# Design review: a nanobody against a DUF1311 domain-containing protein

The nanobody covered a mostly helical surface of a DUF1311 domain-containing protein from Gammaproteobacteria, where aromatic and aliphatic side chains lay among acidic ones. All structures and binding outcomes described here were computed, not measured.

Target sequence: MQEQYQQRQADAARAEAERVGNSGPLYDHYEGCLNQSWERALEGGADALGAYQIGVQHCHYELELLCDYYGVSSCYQDAEASNRVLFRLLRENYAGKLVF

Starting nanobody: EVQLVESGGGLVQPGRSLTLSCAASGFILYSATMGWYRQAPGKQRELVAAIRGESTNYADSVKGRFTISRDNAKNSIYLQMNSLRPEDTALYYCALNVSLVILGKLLSEEYWGQGTQVTVSS

Backbone model:
């Protein structure tokens, strides 16, 4: 049920990317997946690192769709680099209460 | 690690054109704001042009003369500068602003390049 719903949202994002002629909708979909997954993990008690890892794992399919469309051979490495920036933001602003 | 490298600056005569380039290391987030800023000696840094997704924004002093664009495949943005004037003389910086709203809180971070000099003189 949830996997079928996620598949339909991903298919819609792919169709929108083709309609507008750029990867924006697929990128928005991937970023939204990460955001939602990170929020749920943090609300569930994960620390910033745990939330980051959960989101990256949970949103792998969405990244595959983006990178298939994007076509740049370094897409996965570029996404990892971008996600580390977001992780730093999470750690510094949400999990700044972490133990020393 | 995000790194921004500007290129394309130089000395040109008034009325001529230049294209500035900014290459980003890593994947540029589509929702990230990238842009060009400039600073002349003794003046405050000012926004020249910005792009986020499909939206662009320009300083009034450059509208109609400058065009910002993005090439996602090359992870780069460009500034096409036409009809250059002596007043455009400045150090031009590429900037990237990354932001994220999580649990109702805005998180953001800025990254800057080293700058590329543009000099418009006869």
């Amino acid at each position: 049920m949830q996997e079928q719903y996620q598949q339909r949202q991903a298919d819609a994002a792919r169709a929108e990317a083709e309609r507008v002629g750029n990867s924006g909708p697929l990128y928005d979909h991937y970023e939204g997946c990460l955001n939602q997954s990170w929020e749920r993990a943090l609300e569930g008690g994960a620390d910033a690192l745990g939330a980051y890892q959960i989101g990256v794992q949970h949103c792998h399919y969405e990244l595959e769709l983006l990178c298939d469309y994007y076509g740049v051979s370094s897409c996965y490495q570029d996404a990892e680099a971008s996600n580390r920036v977001l992780f730093r933001l999470l750690r510094e602003n949400y999990a700044g209460k972490l133990v020393f | 690690e995000v790194q921004l490298v500007e290129s394309g600056g130089g000395l040109v005569q008034p009325g001529r054109s230049l294209t500035l380039s900014c290459a980003a290391s890593g994947f540029i987030l589509y929702s990230a704001t990238m842009g060009w800023y400039r600073q002349a000696p003794g003046k405050q840094r000012e926004l020249v042009a910005a792009i986020r997704g499909e939206s662009t924004n320009y300083a009034d002093s450059v509208k109609g003369r400058f065009t910002i664009s993005r090439d996602n495949a090359k992870n780069s943005i460009y500034l096409q500068m036409n009809s250059l004037r002596p007043e455009d003389t400045a150090l031009y910086y590429c900037a990237l602003n990354v932001s994220l709203v999580i649990l109702g809180k805005l998180l953001s971070e800025e990254y800057w390049g080293q700058g590329t000099q543009v000099t418009v003189s006869s």

Initially, the binder's CDR1 loop lay against target Y27 and S82, CDR2 reached target N22, and CDR3 spanned the helices bearing target W38 and L89. Every replacement was made in the binder, and each mutant was compared with the working design, the best one up to that point.

## Mutant 1

L29→D put a charge where leucine had touched target Y27, S82 and L86. In CDR3, V101→I, L107→S and Y111→F altered residues contacting target N35, L89/N93 and V85/R88, respectively. The mutant behaved as a severely compromised binder in the prediction and could not be placed reliably. Making two packed leucines polar may have been responsible.

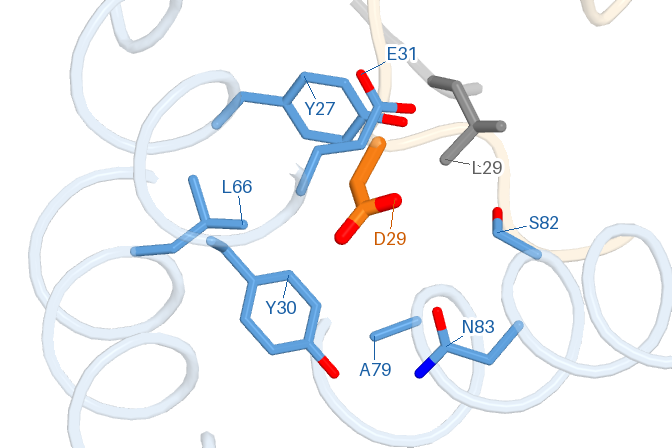
L29→D is overlaid on the earlier pose near target Y27 and S82, with the old side chain gray, the new orange and target residues blue. Only one of the repeated predictions is pictured each time, with dashes for its possible hydrogen bonds; the discussion ignores those that don't recur across predictions.

## Mutant 2

F27→N and S31→R replaced a CDR1 ring resting on target S82 and a serine hydrogen-bonded to target E31. With both in place, predicted binding stayed about level, and neither was kept. Binder N27 hydrogen-bonded to target D78, and binder R31 lay against target Y27 and L86, suggesting an even trade.

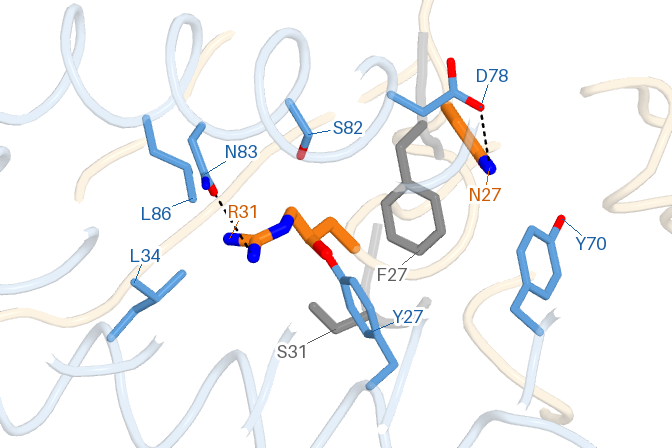
F27→N and S31→R are shown with target Y27, D78, S82 and L86.

## Mutant 3

S31→I removed the hydroxyl bonded to target E31, and G53→R added a side chain at a CDR2 position without steady contact. E109→T removed an acid paired with target R88 but close to target E92. Modelled binding was stronger, and this became the working design.

Binder I31 packed against target Y27, R53 formed salt bridges with target D28 and E31, and T109 met target L89. Better charge matching probably helped, although no replacement was isolated.

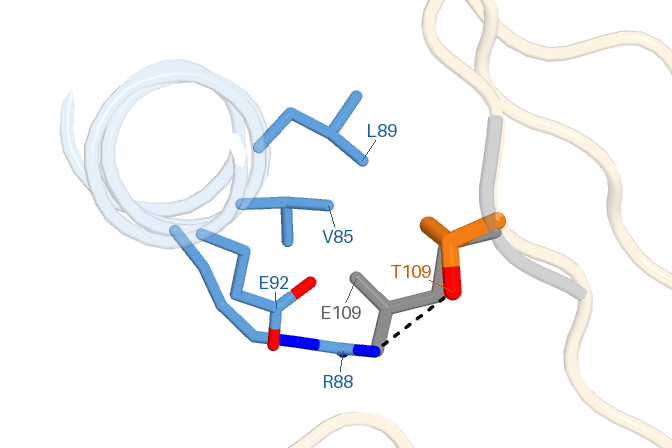
E109→T is shown with target R88, L89 and E92.

## Mutant 4

L100→I and L107→Y changed CDR3 leucines that touched target W38/L90 and L89/N93, respectively. The pair was predicted to be sharply affinity-reducing, and no dependable pose emerged. Isoleucine branches nearer the backbone and tyrosine is bulkier, so either may have fitted poorly.

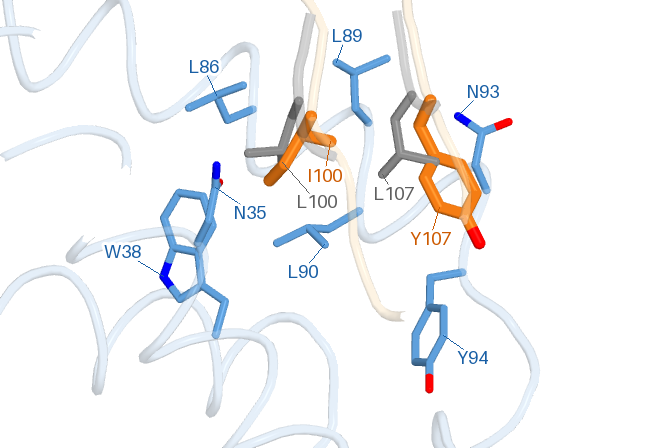
L100→I and L107→Y are shown with target W38, L89, L90 and N93.

## Mutant 5

I28→L changed a residue contacting target Y27, D78 and S82, and Y30→H one resting on target G24 and Y27. L29→F and S99→D affected positions with little contact. The mutant behaved as an improved binder in the model and became the working design.

Binder L28 additionally reached target A79, while H30 hydrogen-bonded to target S23 and leaned on target Y70. Binder F29 and D99 remained peripheral, so a better fit at positions 28 and 30 was plausible but unproven.

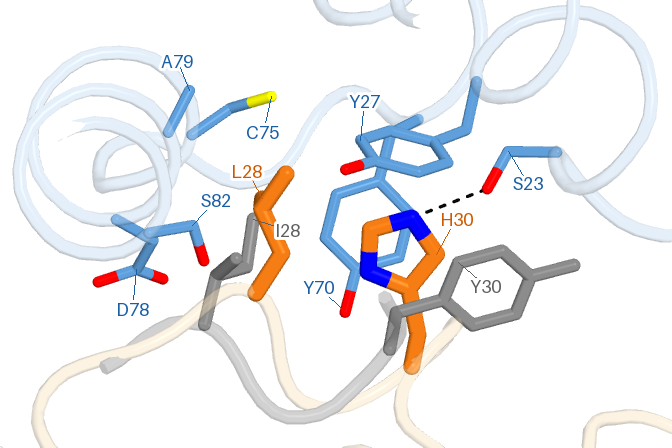
I28→L and Y30→H are shown with target S23, Y27, Y70 and A79.

## Mutant 6

R53→Y removed the charged partner of target D28, and E54→Q changed a residue grazing target N22. I102→D replaced an isoleucine nestled among target N35, W38, E39, L90 and Y94. With these in place, predicted binding fell steeply, leaving no trustworthy pose. An acid in that largely hydrophobic site was a likely cost, as was the lost salt bridge.

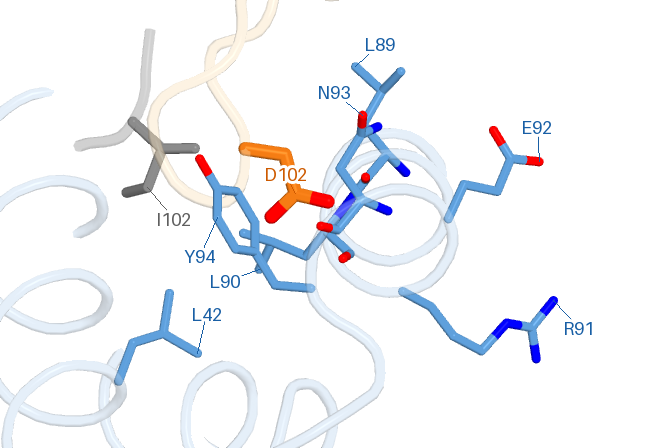
I102→D is overlaid on the earlier pose near target L42, L90 and Y94.

## Mutant 7

S55→T in CDR2 and E110→T in CDR3 changed residues without steady target contact. Computed binding was weaker than that of the working design. Neither threonine engaged the target, yet contacts elsewhere disappeared, including binder H30's hydrogen bond to target S23. The local contacts did not explain why.

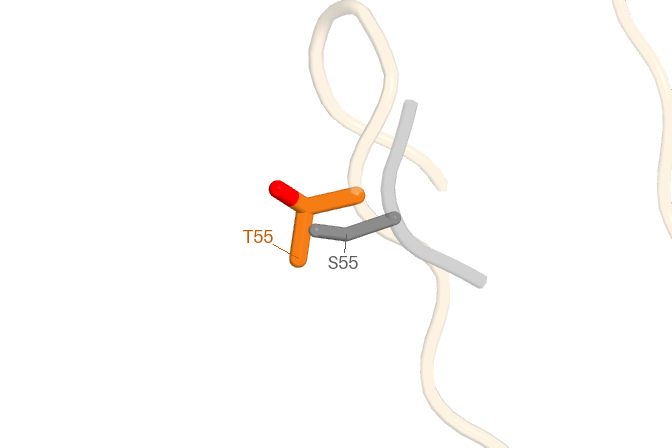
S55→T is shown with no target residue close enough to draw.

## Mutant 8

H30→Y changed the partner of target S23 and Y70, and E54→Y a residue near target N22. L100→Y and I102→K replaced side chains seated on target W38 and L90. The set was predicted to be strongly affinity-reducing, and its placement was uncertain. Bulk and charge on that hydrophobic patch may both have hurt.

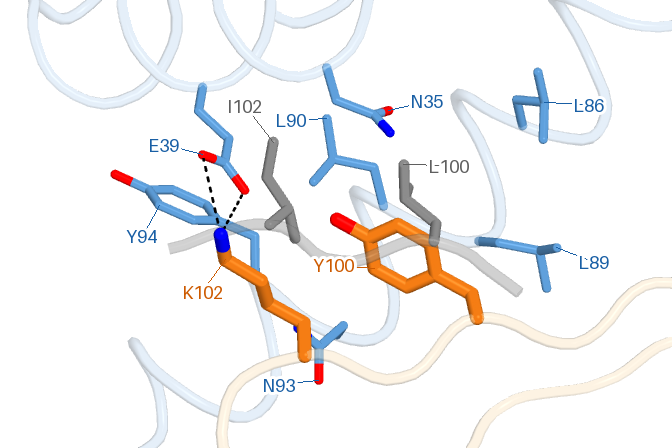
L100→Y and I102→K are shown with target N35, E39, L90 and Y94.

## Mutant 9

H30→S and I31→S shortened the CDR1 residues touching target S23/Y70 and Y27, respectively. The mutant behaved as a badly compromised binder in the prediction. Both serines only brushed the surface, probably being too small to replace the lost packing.

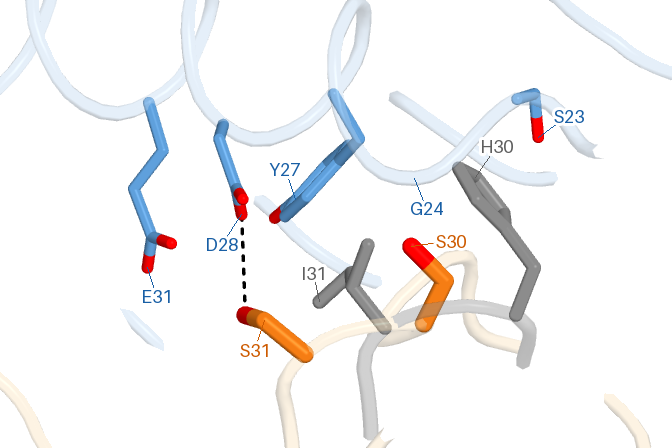
H30→S and I31→S are shown near target S23 and Y27, with the old binder overlaid on the new pose.

## Mutant 10

G26→R enlarged a residue skimming target A81 and S82, and R53→Y removed the bridge to target D28. L103→H replaced a leucine lying across target E39, L42, E43 and Y94. With these in place, modelled binding dropped sharply.

Binder R26 gained a salt bridge to target D78, but Y53 kept only target G24, and H103 only target E39. Binder L100 and I102 both lost target W38. The new bridge apparently could not offset these losses.

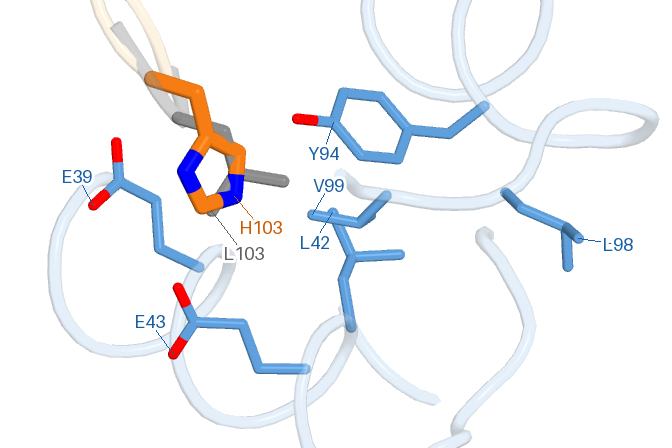
L103→H is shown with target E39, L42, E43 and Y94.

## Mutant 11

L28→I and H30→Y restored starting residues at CDR1's contacts with target A79 and Y70. L106→E and T109→D added acids at an unengaged position and at one touching target L89. Predicted binding was far weaker than the working design's, with no reliable pose. Repulsion between binder D109 and target E92 may have compounded a poorer CDR1 fit.

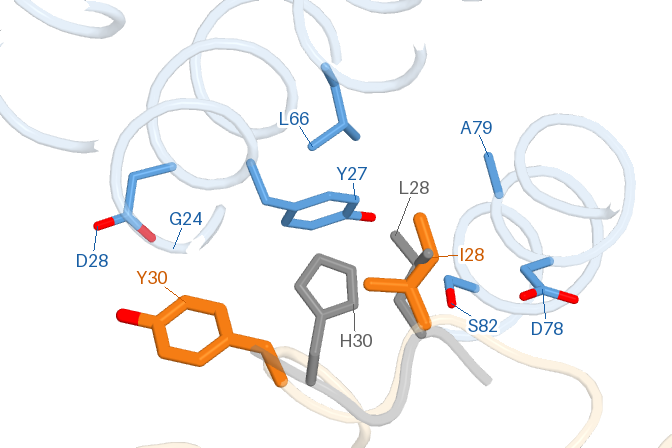
L28→I and H30→Y are shown with target Y27, D78, A79 and S82.

## Mutant 12

L28→I changed the leucine contacting target Y27, D78, A79 and S82, and G104→K a glycine grazing target E39. The pair was predicted to be affinity-reducing. Binder I28 only skimmed target D78 and S82, while K104 gained no firm contact. Altered branching or lost glycine flexibility could have been responsible.

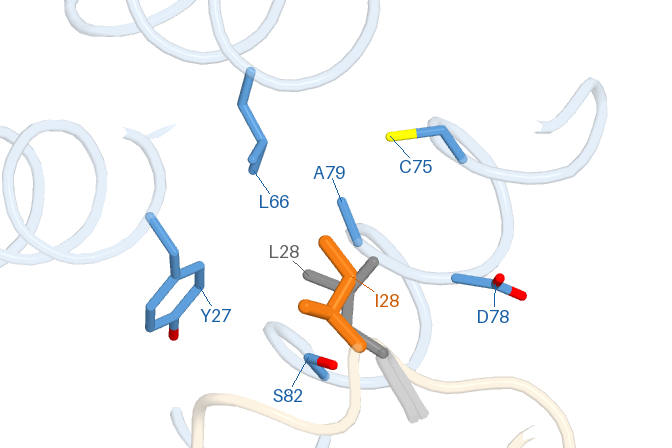
L28→I is shown with target Y27, D78, A79 and S82.

## Mutant 13

I31→W enlarged a residue on target Y27, and R53→N removed the charge facing target D28. F27→Y and V101→Y changed lightly engaged positions. The mutant behaved as a compromised binder in the model.

Binder Y27 packed against target S82 and V85, and W31 reached target L66, but binder N53 and Y101 made only glancing contact. The lost salt bridge may have outweighed the added packing.

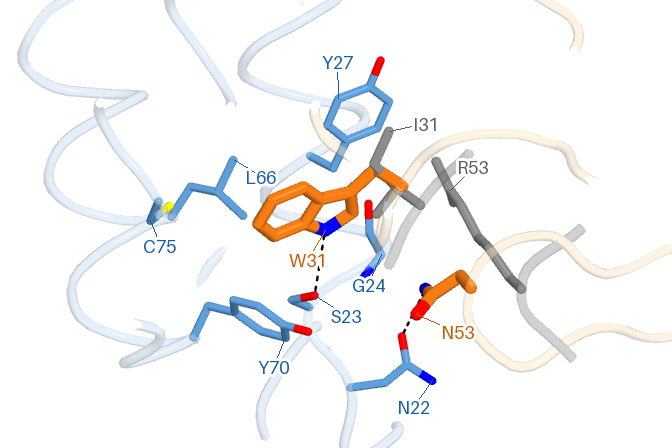
I31→W and R53→N are shown with target N22, Y27 and L66.

## Mutant 14

L28→V, R53→S and L107→G trimmed side chains touching target Y27, D28 and L89, respectively, while I102→R put a charge beside target W38 and L90. With these in place, expected binding fell heavily, and no credible pose remained. Disturbing all three loops at once was the probable cause.

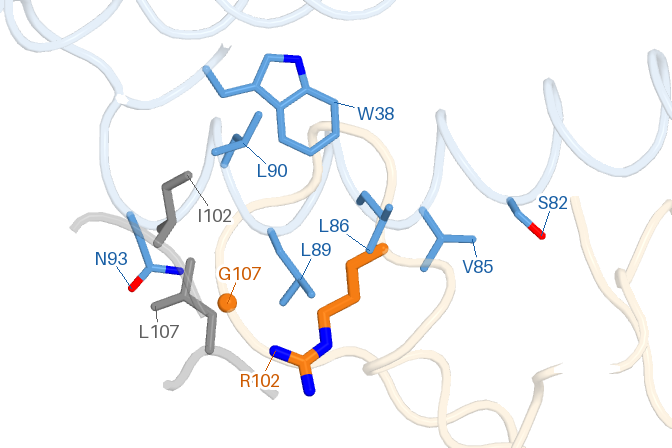
I102→R and L107→G are overlaid on the earlier pose near target W38, L89 and L90.

## Mutant 15

L28→I, H30→L and I31→S changed the CDR1 residues covering target S23, Y27 and Y70, and D99→S a marginal CDR3 contact. Computed binding was weaker than the working design's.

Binder I28 retained leucine's contacts this time, and S31 still touched target Y27. Binder L30 packed against target S23 and Y70 without histidine's hydrogen bond, a loss that may have contributed.

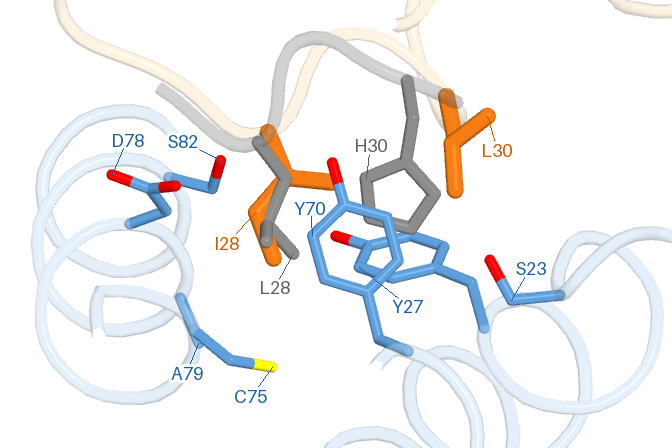
L28→I and H30→L are shown with target S23, Y27, Y70 and A79.

## Mutant 16

T33→E changed a CDR1 residue without steady contact, and Y111→I replaced a tyrosine that touched target V85 and hydrogen-bonded to target R88. The pair was predicted to be affinity-enhancing and joined the working design.

Binder I111 kept target V85, and E33 stayed unengaged. The backbones of binder F29 and H30 gained hydrogen bonds to target Y70, while the bond to target S23 disappeared. This resettling of CDR1 might explain the gain, but could not be traced to either replacement.

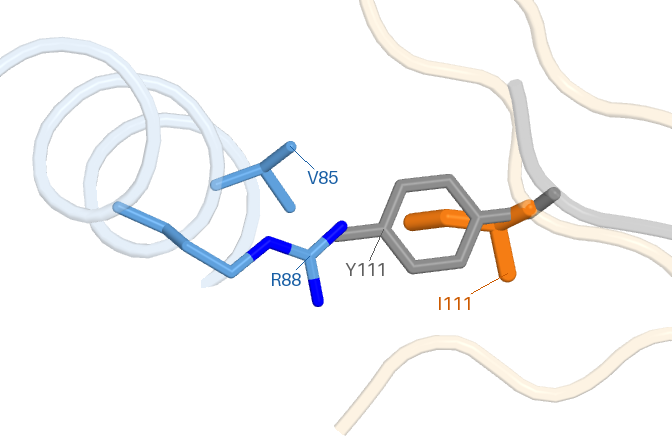
Y111→I is shown with target V85 and R88.

## Mutant 17

L100→I, L107→Y and I111→V changed CDR3 residues resting on target W38/L89/L90, L89/N93 and V85, respectively. The mutant behaved as a compromised binder in the prediction. Binder V111 retained its contact, but I100 lost target L90 and Y107 lost target L89, suggesting that leucine's shape suited this patch better.

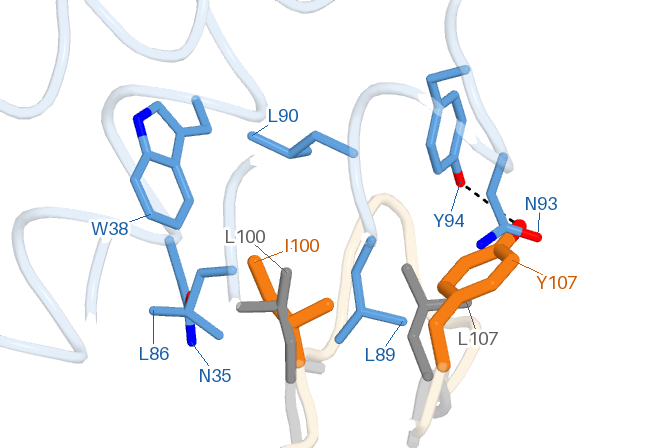
L100→I and L107→Y are shown with target W38, L89, L90 and N93.

## The final design

Mutant 16 was the best overall, with a confidently modelled interface and far better predicted binding than the start. It carried I28→L, L29→F, Y30→H, S31→I, T33→E, G53→R, S99→D, E109→T and Y111→I.

Final sequence: EVQLVESGGGLVQPGRSLTLSCAASGFLFHIAEMGWYRQAPGKQRELVAAIRRESTNYADSVKGRFTISRDNAKNSIYLQMNSLRPEDTALYYCALNVDLVILGKLLSTEIWGQGTQVTVSS

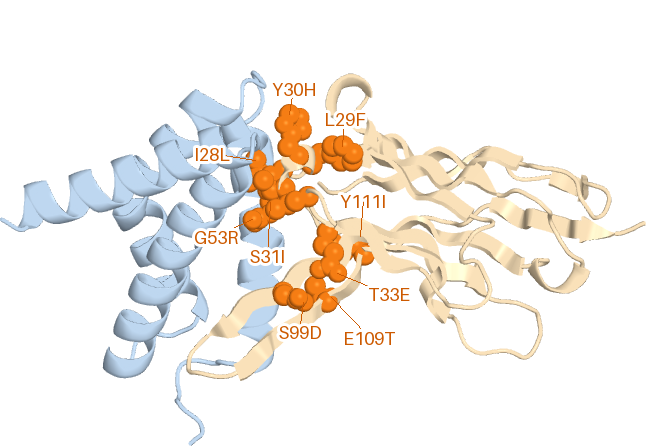
The final complex is shown with the target pale blue, the binder pale orange and side chains differing from the start as orange spheres.

## What this target wants

The predictions favored aliphatic CDR3 side chains, with binder L100, I102, L103 and L107 covering the patch formed by target W38, L42, L89, L90 and Y94, and binder V98 and I111 on target V85. In CDR1, they favored L28, H30 and I31 around target Y27 and Y70, supported by backbone hydrogen bonds. They also favored a positive residue at binder position 53, facing target D28, and a neutral one at 109.

Mutants fared worse in the predictions when they charged binder position 102, replaced the contacting CDR3 leucines, removed R53 or shrank positions 30 and 31 to serine. Because replacements always came in groups, each single-position preference remained an inference.